Biochemist: Which surface of the target does the binder cover? We have a WH2 domain-containing protein from Actinomycetota, possibly just one domain of it, and a 93-residue minibinder.

The target sequence is: MCKDEFVELVSEHAKLGLEDAERVSKSVLLTLRSRLTAVEVLELNDSLACDLEDLWDAGWLQKFASKLQSLRELDRSEFLEQIRQAADLKTTEDATIVTQIVFRILKSSIPKQEIEAMSKALPSDLREFWQAAEAI

The starting binder is: SSRREIRRELKRLIREAQREIRDAGIDFDDFEDEDLDLDDDIDIMDLIDEVMTYLVSARKSIRRQSSSPAAKRVINSIKSRLNRVEELLRELV

Co-folded model of the target and the binder:
């Protein structure tokens, strides 16, 4: 699944214009990336049919340290609030909905083994959120 | 932890990775001659970024070129070194 197809699916499921869908997709994926080790991000990216690196921001390595420091203690509520702010959404409930949509689409794009690896990699409160999102 | 010790560890991680790649017969030489200015003039966060970029690029190149057991062992070693770099990064916080 390539970037354009991913964004189109998010646009369709979240009922957003393509520009808003891309912003939401980037916000969720960048926030997810910040909760993973570099190896876990690389393995997730390797499991995709196309490289979604444009959605992960090409400079992600250069900013890795500051993101790790700022996100070290985020619980689910803070994770969703960061997404709400980055995606310019009105409520945390909106952030929950779009995060679930992005997770569902991501899960449909990767093999079962990687879905399980993500469950083990995520902190327990985000793990439940990831597991609750049903693949499309 | 000392910034000087972290710089020394980062330099060791790169040099060992380069040696392992060469010992495995993988001709990958993107980093050694031009990017190993390891003087204290470079910002430590920039050094970390260069180390991470090198290791990520090396892993990607090896995966693309070979699926041999030797290549897989080098890839696993690179993964271990990436984890170590992240530990060092956490120590700077």

Structural biologist: It covers a mostly helical surface, where the target's hydrophobic V39, L42, F64 and L68 lie alongside its acidic E43 and D46. The binder meets them with its second and third helices. All the structures and outcomes here are computed rather than measured, so real binding may differ.

Biochemist: What does K79E do, in the binder's third helix?

Structural biologist: It ranks far lower than the start, our baseline. K79 rests against the target's V39 and forms a salt bridge with its E43. With glutamate, the binder has no reliable placement, plausibly because attraction to E43 becomes repulsion.

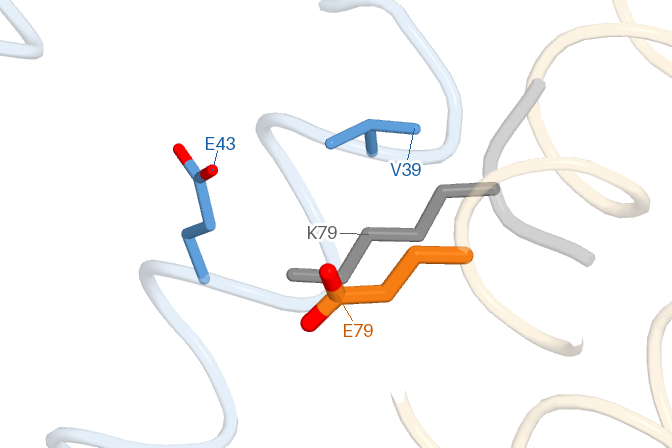
K79E near the target's V39 and E43, with the old side chain in gray, the new one in orange and target residues in blue. Each close-up shows one of several predicted models, with close polar atoms joined by dashes; some don't hold up in repeat predictions, and the text doesn't count them.

Biochemist: And a neutral side chain there, K79N?

Structural biologist: That is predicted to bind much worse, and the binder's position becomes uncertain. Asparagine is shorter than lysine and cannot form the salt bridge to the target's E43, which suggests that losing the lysine is costly even without repulsion.

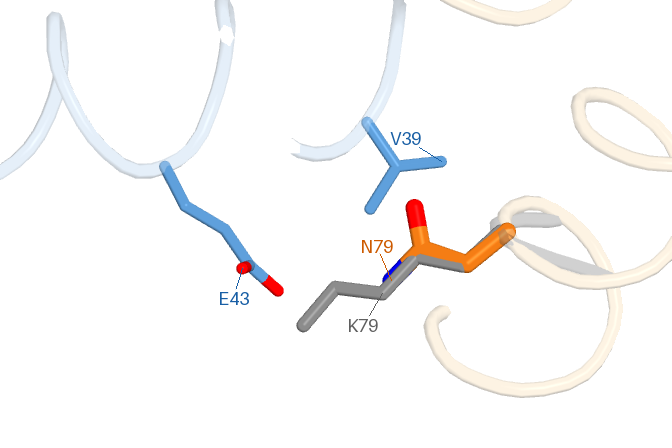
K79N laid onto the baseline's pose, beside the target's V39 and E43.

Biochemist: What about N83L, a turn further along?

Structural biologist: It is predicted to destabilize the complex greatly. N83 only grazes the target's T37 and V39, yet leucine leaves no dependable arrangement of the two proteins. Such light contacts don't explain so large an effect.

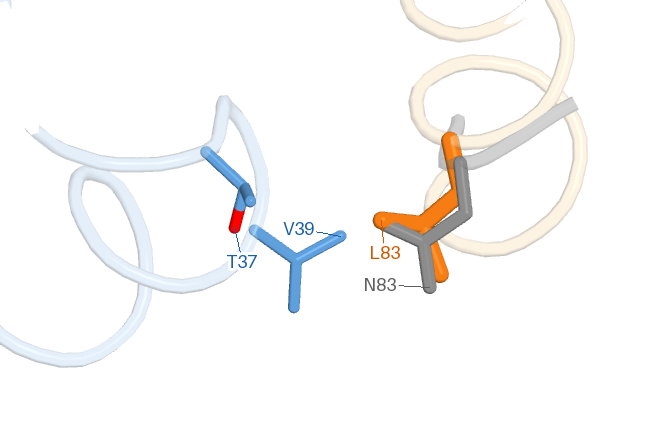
N83L with the target's T37 and V39.

Biochemist: How does K79W fare?

Structural biologist: It ranks far lower, with no convincing docking. Tryptophan could in principle cover the target's V39, but it offers no charge to E43, so hydrophobic bulk seems a poor substitute for lysine.

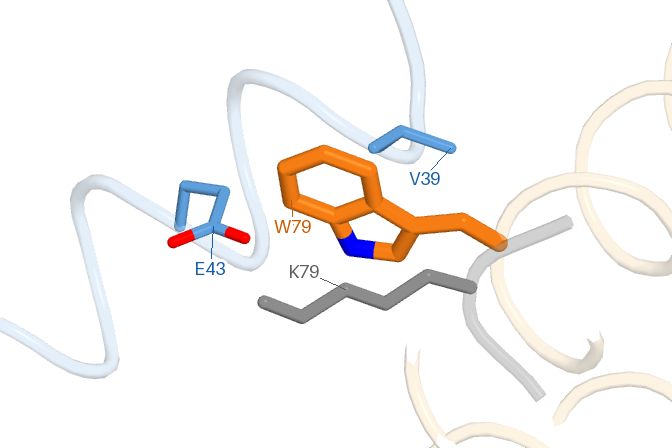
K79W next to the target's V39 and E43.

Biochemist: What happens with D49F/E86D/L89F, which spans both helices?

Structural biologist: Predicted binding is much worse, and the new contacts can't be trusted. In the baseline, D49 brushes the target's L61, and L89 lies against its F64 and L68. The binder's E86 touches the target's T37 and F64 and hydrogen-bonds to the backbone of its A38. A shorter aspartate might miss that bond, but the three changes can't be separated.

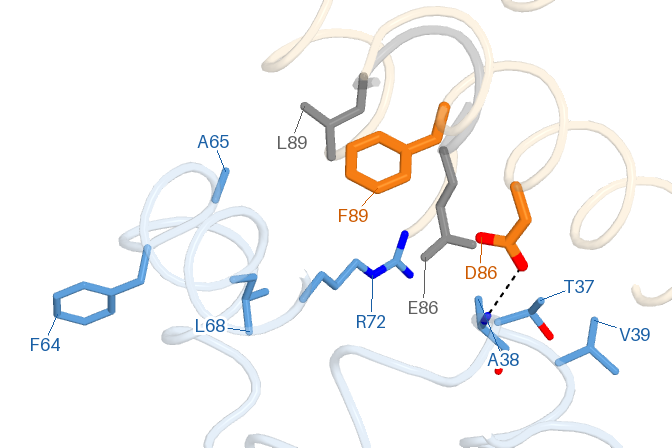
E86D and L89F among target residues including T37, A38, F64 and L68.

Biochemist: And D49N alone, in the second helix?

Structural biologist: It ranks about the same, so the start remains the baseline. Asparagine sits more closely against the target's L61 than aspartate does, but neither that nor the lost charge appears to matter much.

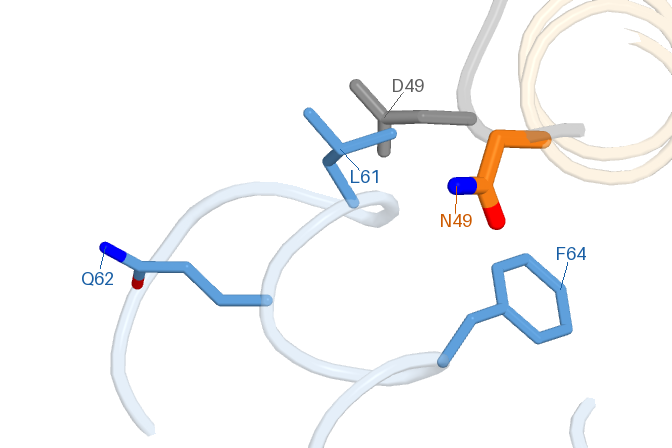
D49N with the target's L61, Q62 and F64.

Biochemist: What does R90F do, near the end of the third helix?

Structural biologist: It is predicted to stabilize the complex, and this design becomes the baseline. Arginine scarcely reaches the target's L68, whereas phenylalanine settles against its A65 and Q69. The binder shifts, and its L89 leaves the target's F64. An aromatic ring probably suits this largely nonpolar patch better than a charged group.

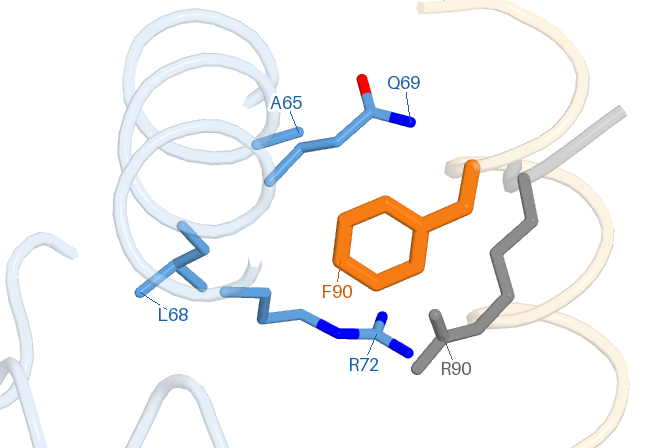
R90F beside the target's A65, L68, Q69 and R72.

Biochemist: How about R63T, in the second helix?

Structural biologist: Predicted binding is essentially unchanged, and the change isn't kept. Arginine lies against the target's D46 and forms a salt bridge with it, while threonine makes no lasting contact. Meanwhile, the binder's F90 picks up the target's L68. Either the bridge is dispensable or that gain offsets it.

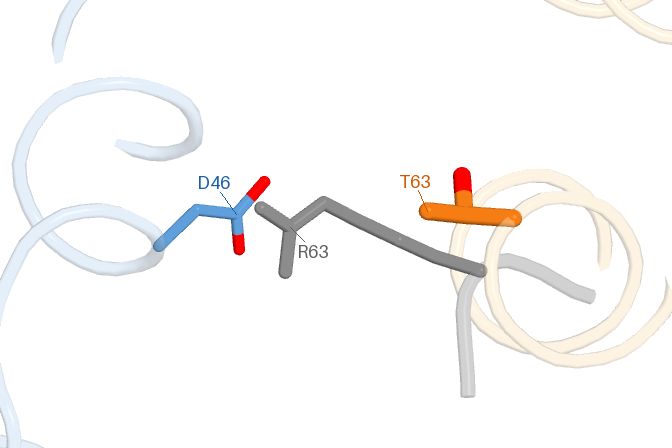
R63T and the target's D46.

Biochemist: And R63K at the same position?

Structural biologist: This design ranks higher, so R63K joins R90F in the baseline. Lysine keeps the salt bridge to the target's D46 without arginine's close packing. Since threonine does as well as arginine with no bridge at all, the contacts don't fully explain the gain.

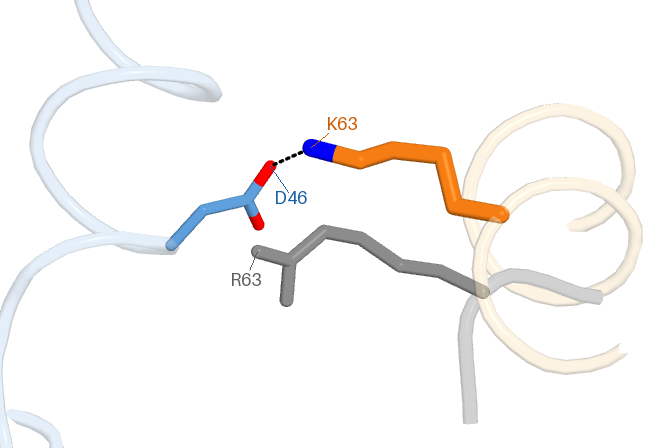
R63K and the target's D46.

Biochemist: What comes of E86L?

Structural biologist: A large predicted destabilization. In this baseline, E86 nestles against the target's T37 and A38, hydrogen-bonds to the A38 backbone and pairs with the target's R72. Leucine can make neither polar interaction, which may be why the binder finds no clear seat.

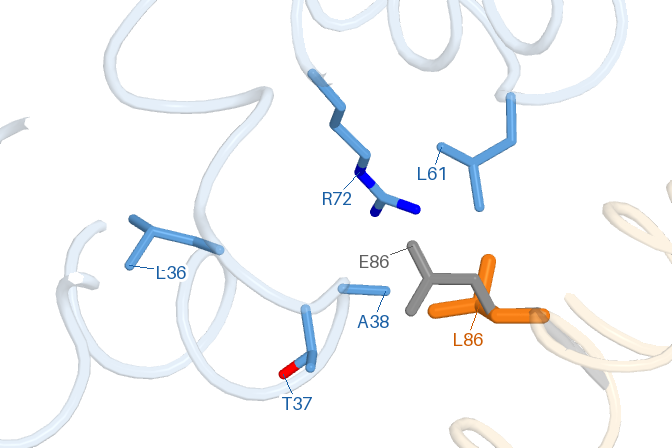
E86L laid onto the baseline's pose, near target residues including T37, A38 and R72.

Biochemist: The binder has its own D46, in the second helix. What does D46Y do?

Structural biologist: It ranks level with the baseline, which stays as it is. The aspartate just skims the target's Q62, and tyrosine finds no consistent partner, so the ring apparently adds nothing to the interface.

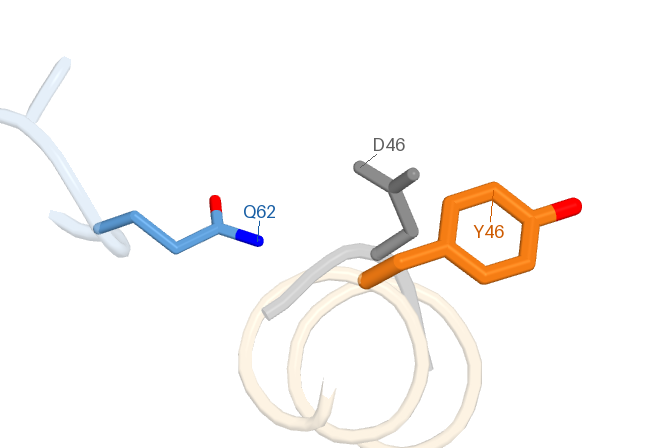
The binder's D46Y with the target's Q62.

Biochemist: What about T53N/L82V/L89F?

Structural biologist: That design is predicted to bind better, and all three changes enter the baseline. Binder position 53 only grazes the target's W60, before and after. Position 82 moves from the target's V39 to its A38 and L42, and position 89 adds the target's F64 to its contacts with L61 and A65.

The binder also shifts. Its M45 trades the target's Q62 for L61, and its I48 gains L61 and F64, while its R59 and F90 lose the target's L42 and A65, respectively. Fuller coverage of the hydrophobic patch around L61 and F64 is a plausible reason, though no single change can take the credit.

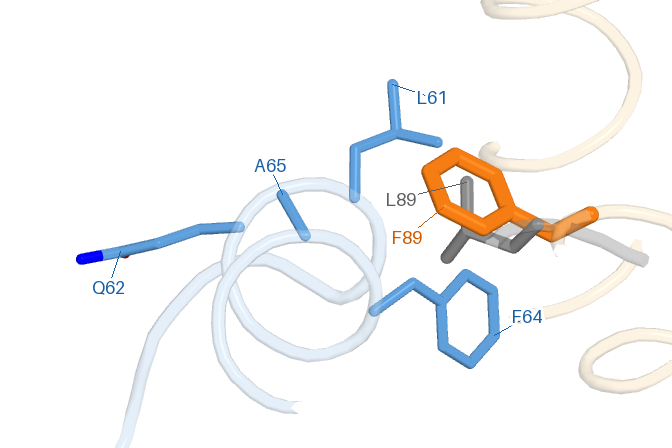
L89F among the target's L61, Q62, F64 and A65.

Biochemist: How does E86F fare in that setting?

Structural biologist: It ranks far lower, with no trustworthy placement. Here E86 touches the target's T37, A38 and F64, keeps its backbone hydrogen bond and forms a salt bridge with the target's K63. Its charged partner varies between baselines while the bond to A38 persists, so that bond may be what hydrophobic replacements most lack.

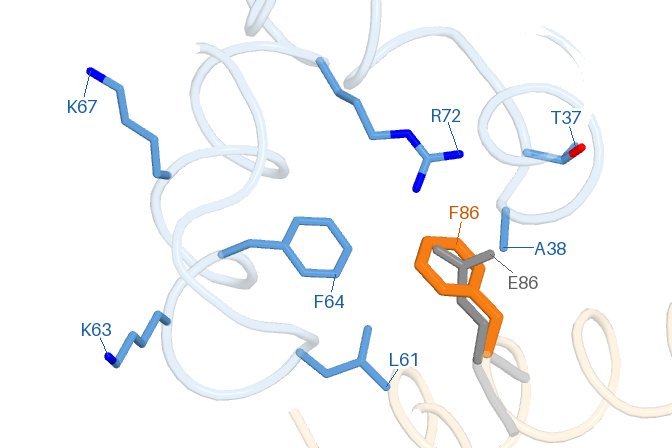
E86F amid target residues including T37, A38, K63 and F64.

Biochemist: And D46S on the binder?

Structural biologist: Predicted stability hardly moves, and the baseline stands. Neither aspartate nor serine keeps in contact with the target, which fits a position outside the interface.

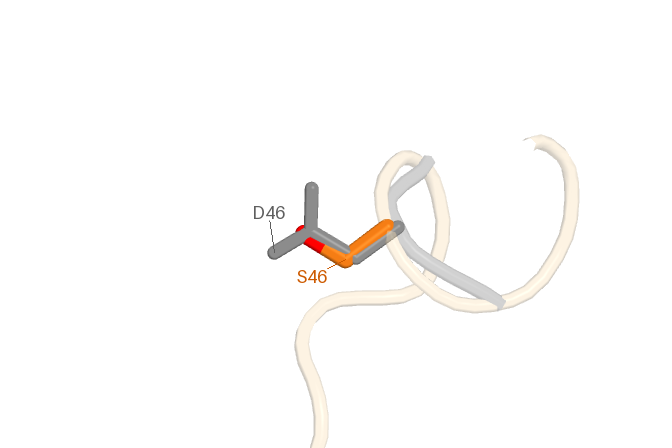
The binder's D46S, with no target residue close enough to be drawn.

Biochemist: What does I26F/V56A/V93A do?

Structural biologist: It ranks about equal and isn't carried forward. In the binder's loops, position 26 stays clear of the target and position 93 barely reaches its L68, with either residue. In the second helix, V56 rests on the target's L42 and W60, which alanine only brushes.

Elsewhere, the binder's N53 gains a hydrogen bond to W60, and its R59 and V82 pick up the target's L42 and V39. Its K60 loses a salt bridge to the target's E53, and its N83 leaves V39. These gains and losses may cancel.

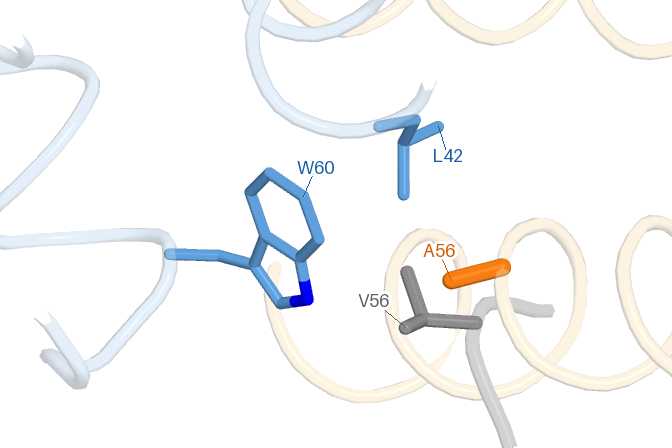
V56A beside the target's L42 and W60.

Biochemist: And N53H/R59N/V85N?

Structural biologist: It is predicted to bind about as well, so the baseline holds. Histidine gives up a faint contact with the target's W60. The binder's N59 replaces a salt bridge to the target's D46 with a hydrogen bond and touches its L42, while N85 makes much less contact with the target's F64 than valine does.

The binder's V82 also trades the target's L42 for V39, and its M45 and N83 lose the target's L61 and V39. A neutral polar partner for the target's D46 seems acceptable at position 59, at least in this combination.

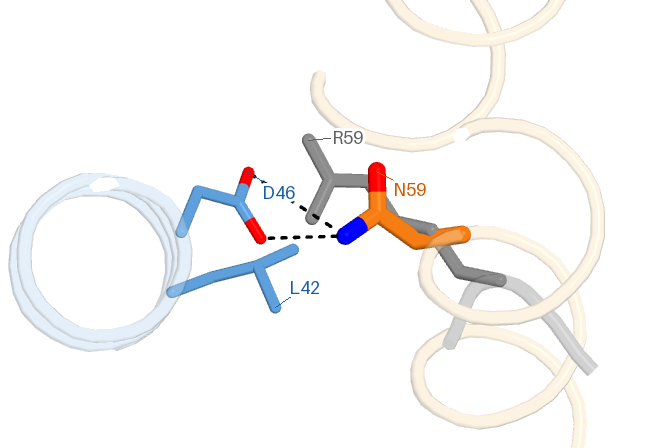
R59N with the target's L42 and D46.

Biochemist: What is the result of D49E/M52R/R59V, all in the second helix?

Structural biologist: The complex is predicted to be strongly destabilized, with no well-defined docking. In the baseline, D49 lies against the target's L61, M52 against its W60 and F64, and R59 pairs with its D46. Arginine at 52 may push a charge into an aromatic patch, and valine at 59 can't make a polar contact, but any of the three changes could contribute.

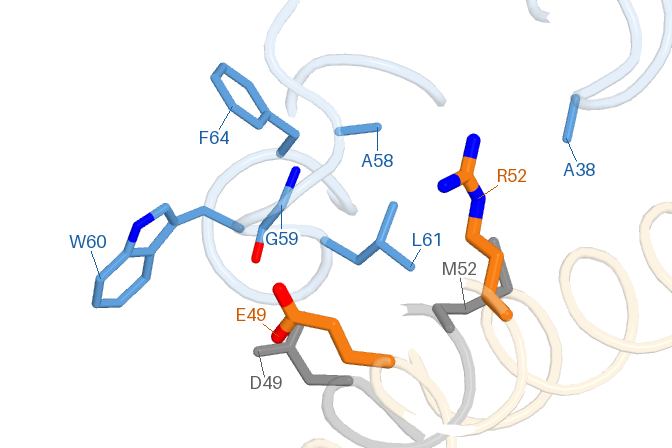
M52R and D49E near target residues including W60, L61 and F64.

Biochemist: What about K79H?

Structural biologist: It ranks lower, so lysine stays. Histidine keeps the contact with the target's V39 but loses both the packing and the salt bridge with its E43. The binder shifts: its I48 leaves the target's L61 and F64, its M45 slips from L61 to Q62, and its R59 and V82 gain the target's L42 and V39. Being shorter and mostly uncharged, histidine probably can't hold E43 as lysine does.

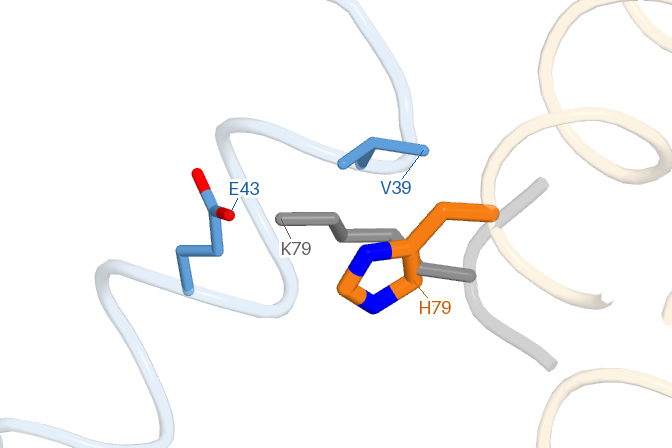
K79H beside the target's V39 and E43.

Biochemist: Which design is best overall?

Structural biologist: The one carrying T53N/R63K/L82V/L89F/R90F. It ranks far higher than the start, and its interface is predicted with confidence.

Its sequence is: SSRREIRRELKRLIREAQREIRDAGIDFDDFEDEDLDLDDDIDIMDLIDEVMNYLVSARKSIKRQSSSPAAKRVINSIKSRVNRVEELFFELV

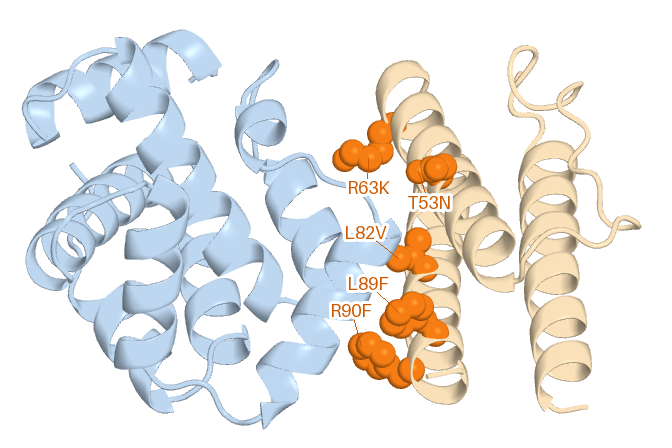
The whole final complex, with the target in pale blue, the binder in pale orange and side chains that differ from the start as orange spheres.

Biochemist: So what does this target want from a binder?

Structural biologist: The predictions favor two polar anchors on the binder's third helix: lysine at 79, reaching across the target's V39 to its E43, and glutamate at 86, bonded to the backbone of the target's A38.

They also favor hydrophobic cover for the target's L42, W60, L61, F64, A65 and L68. The binder's M45, I48, M52 and V56 supply it from one helix, and its V82, V85, F89 and F90 from the other. Phenylalanine at 90 helps on its own, whereas V82 and F89 are supported only together with N53. Facing the target's acidic D46 and E53 are the binder's R59, K60 and K63, with lysine preferred at 63, though not every salt bridge there seems necessary.

The binder's position 46 tolerates both replacements tried, and 49 accepts asparagine. The predictions argue against replacing the binder's K79 or E86, against leucine at 83 and, less certainly, against a charge at 52, where the target presents its aromatic rings.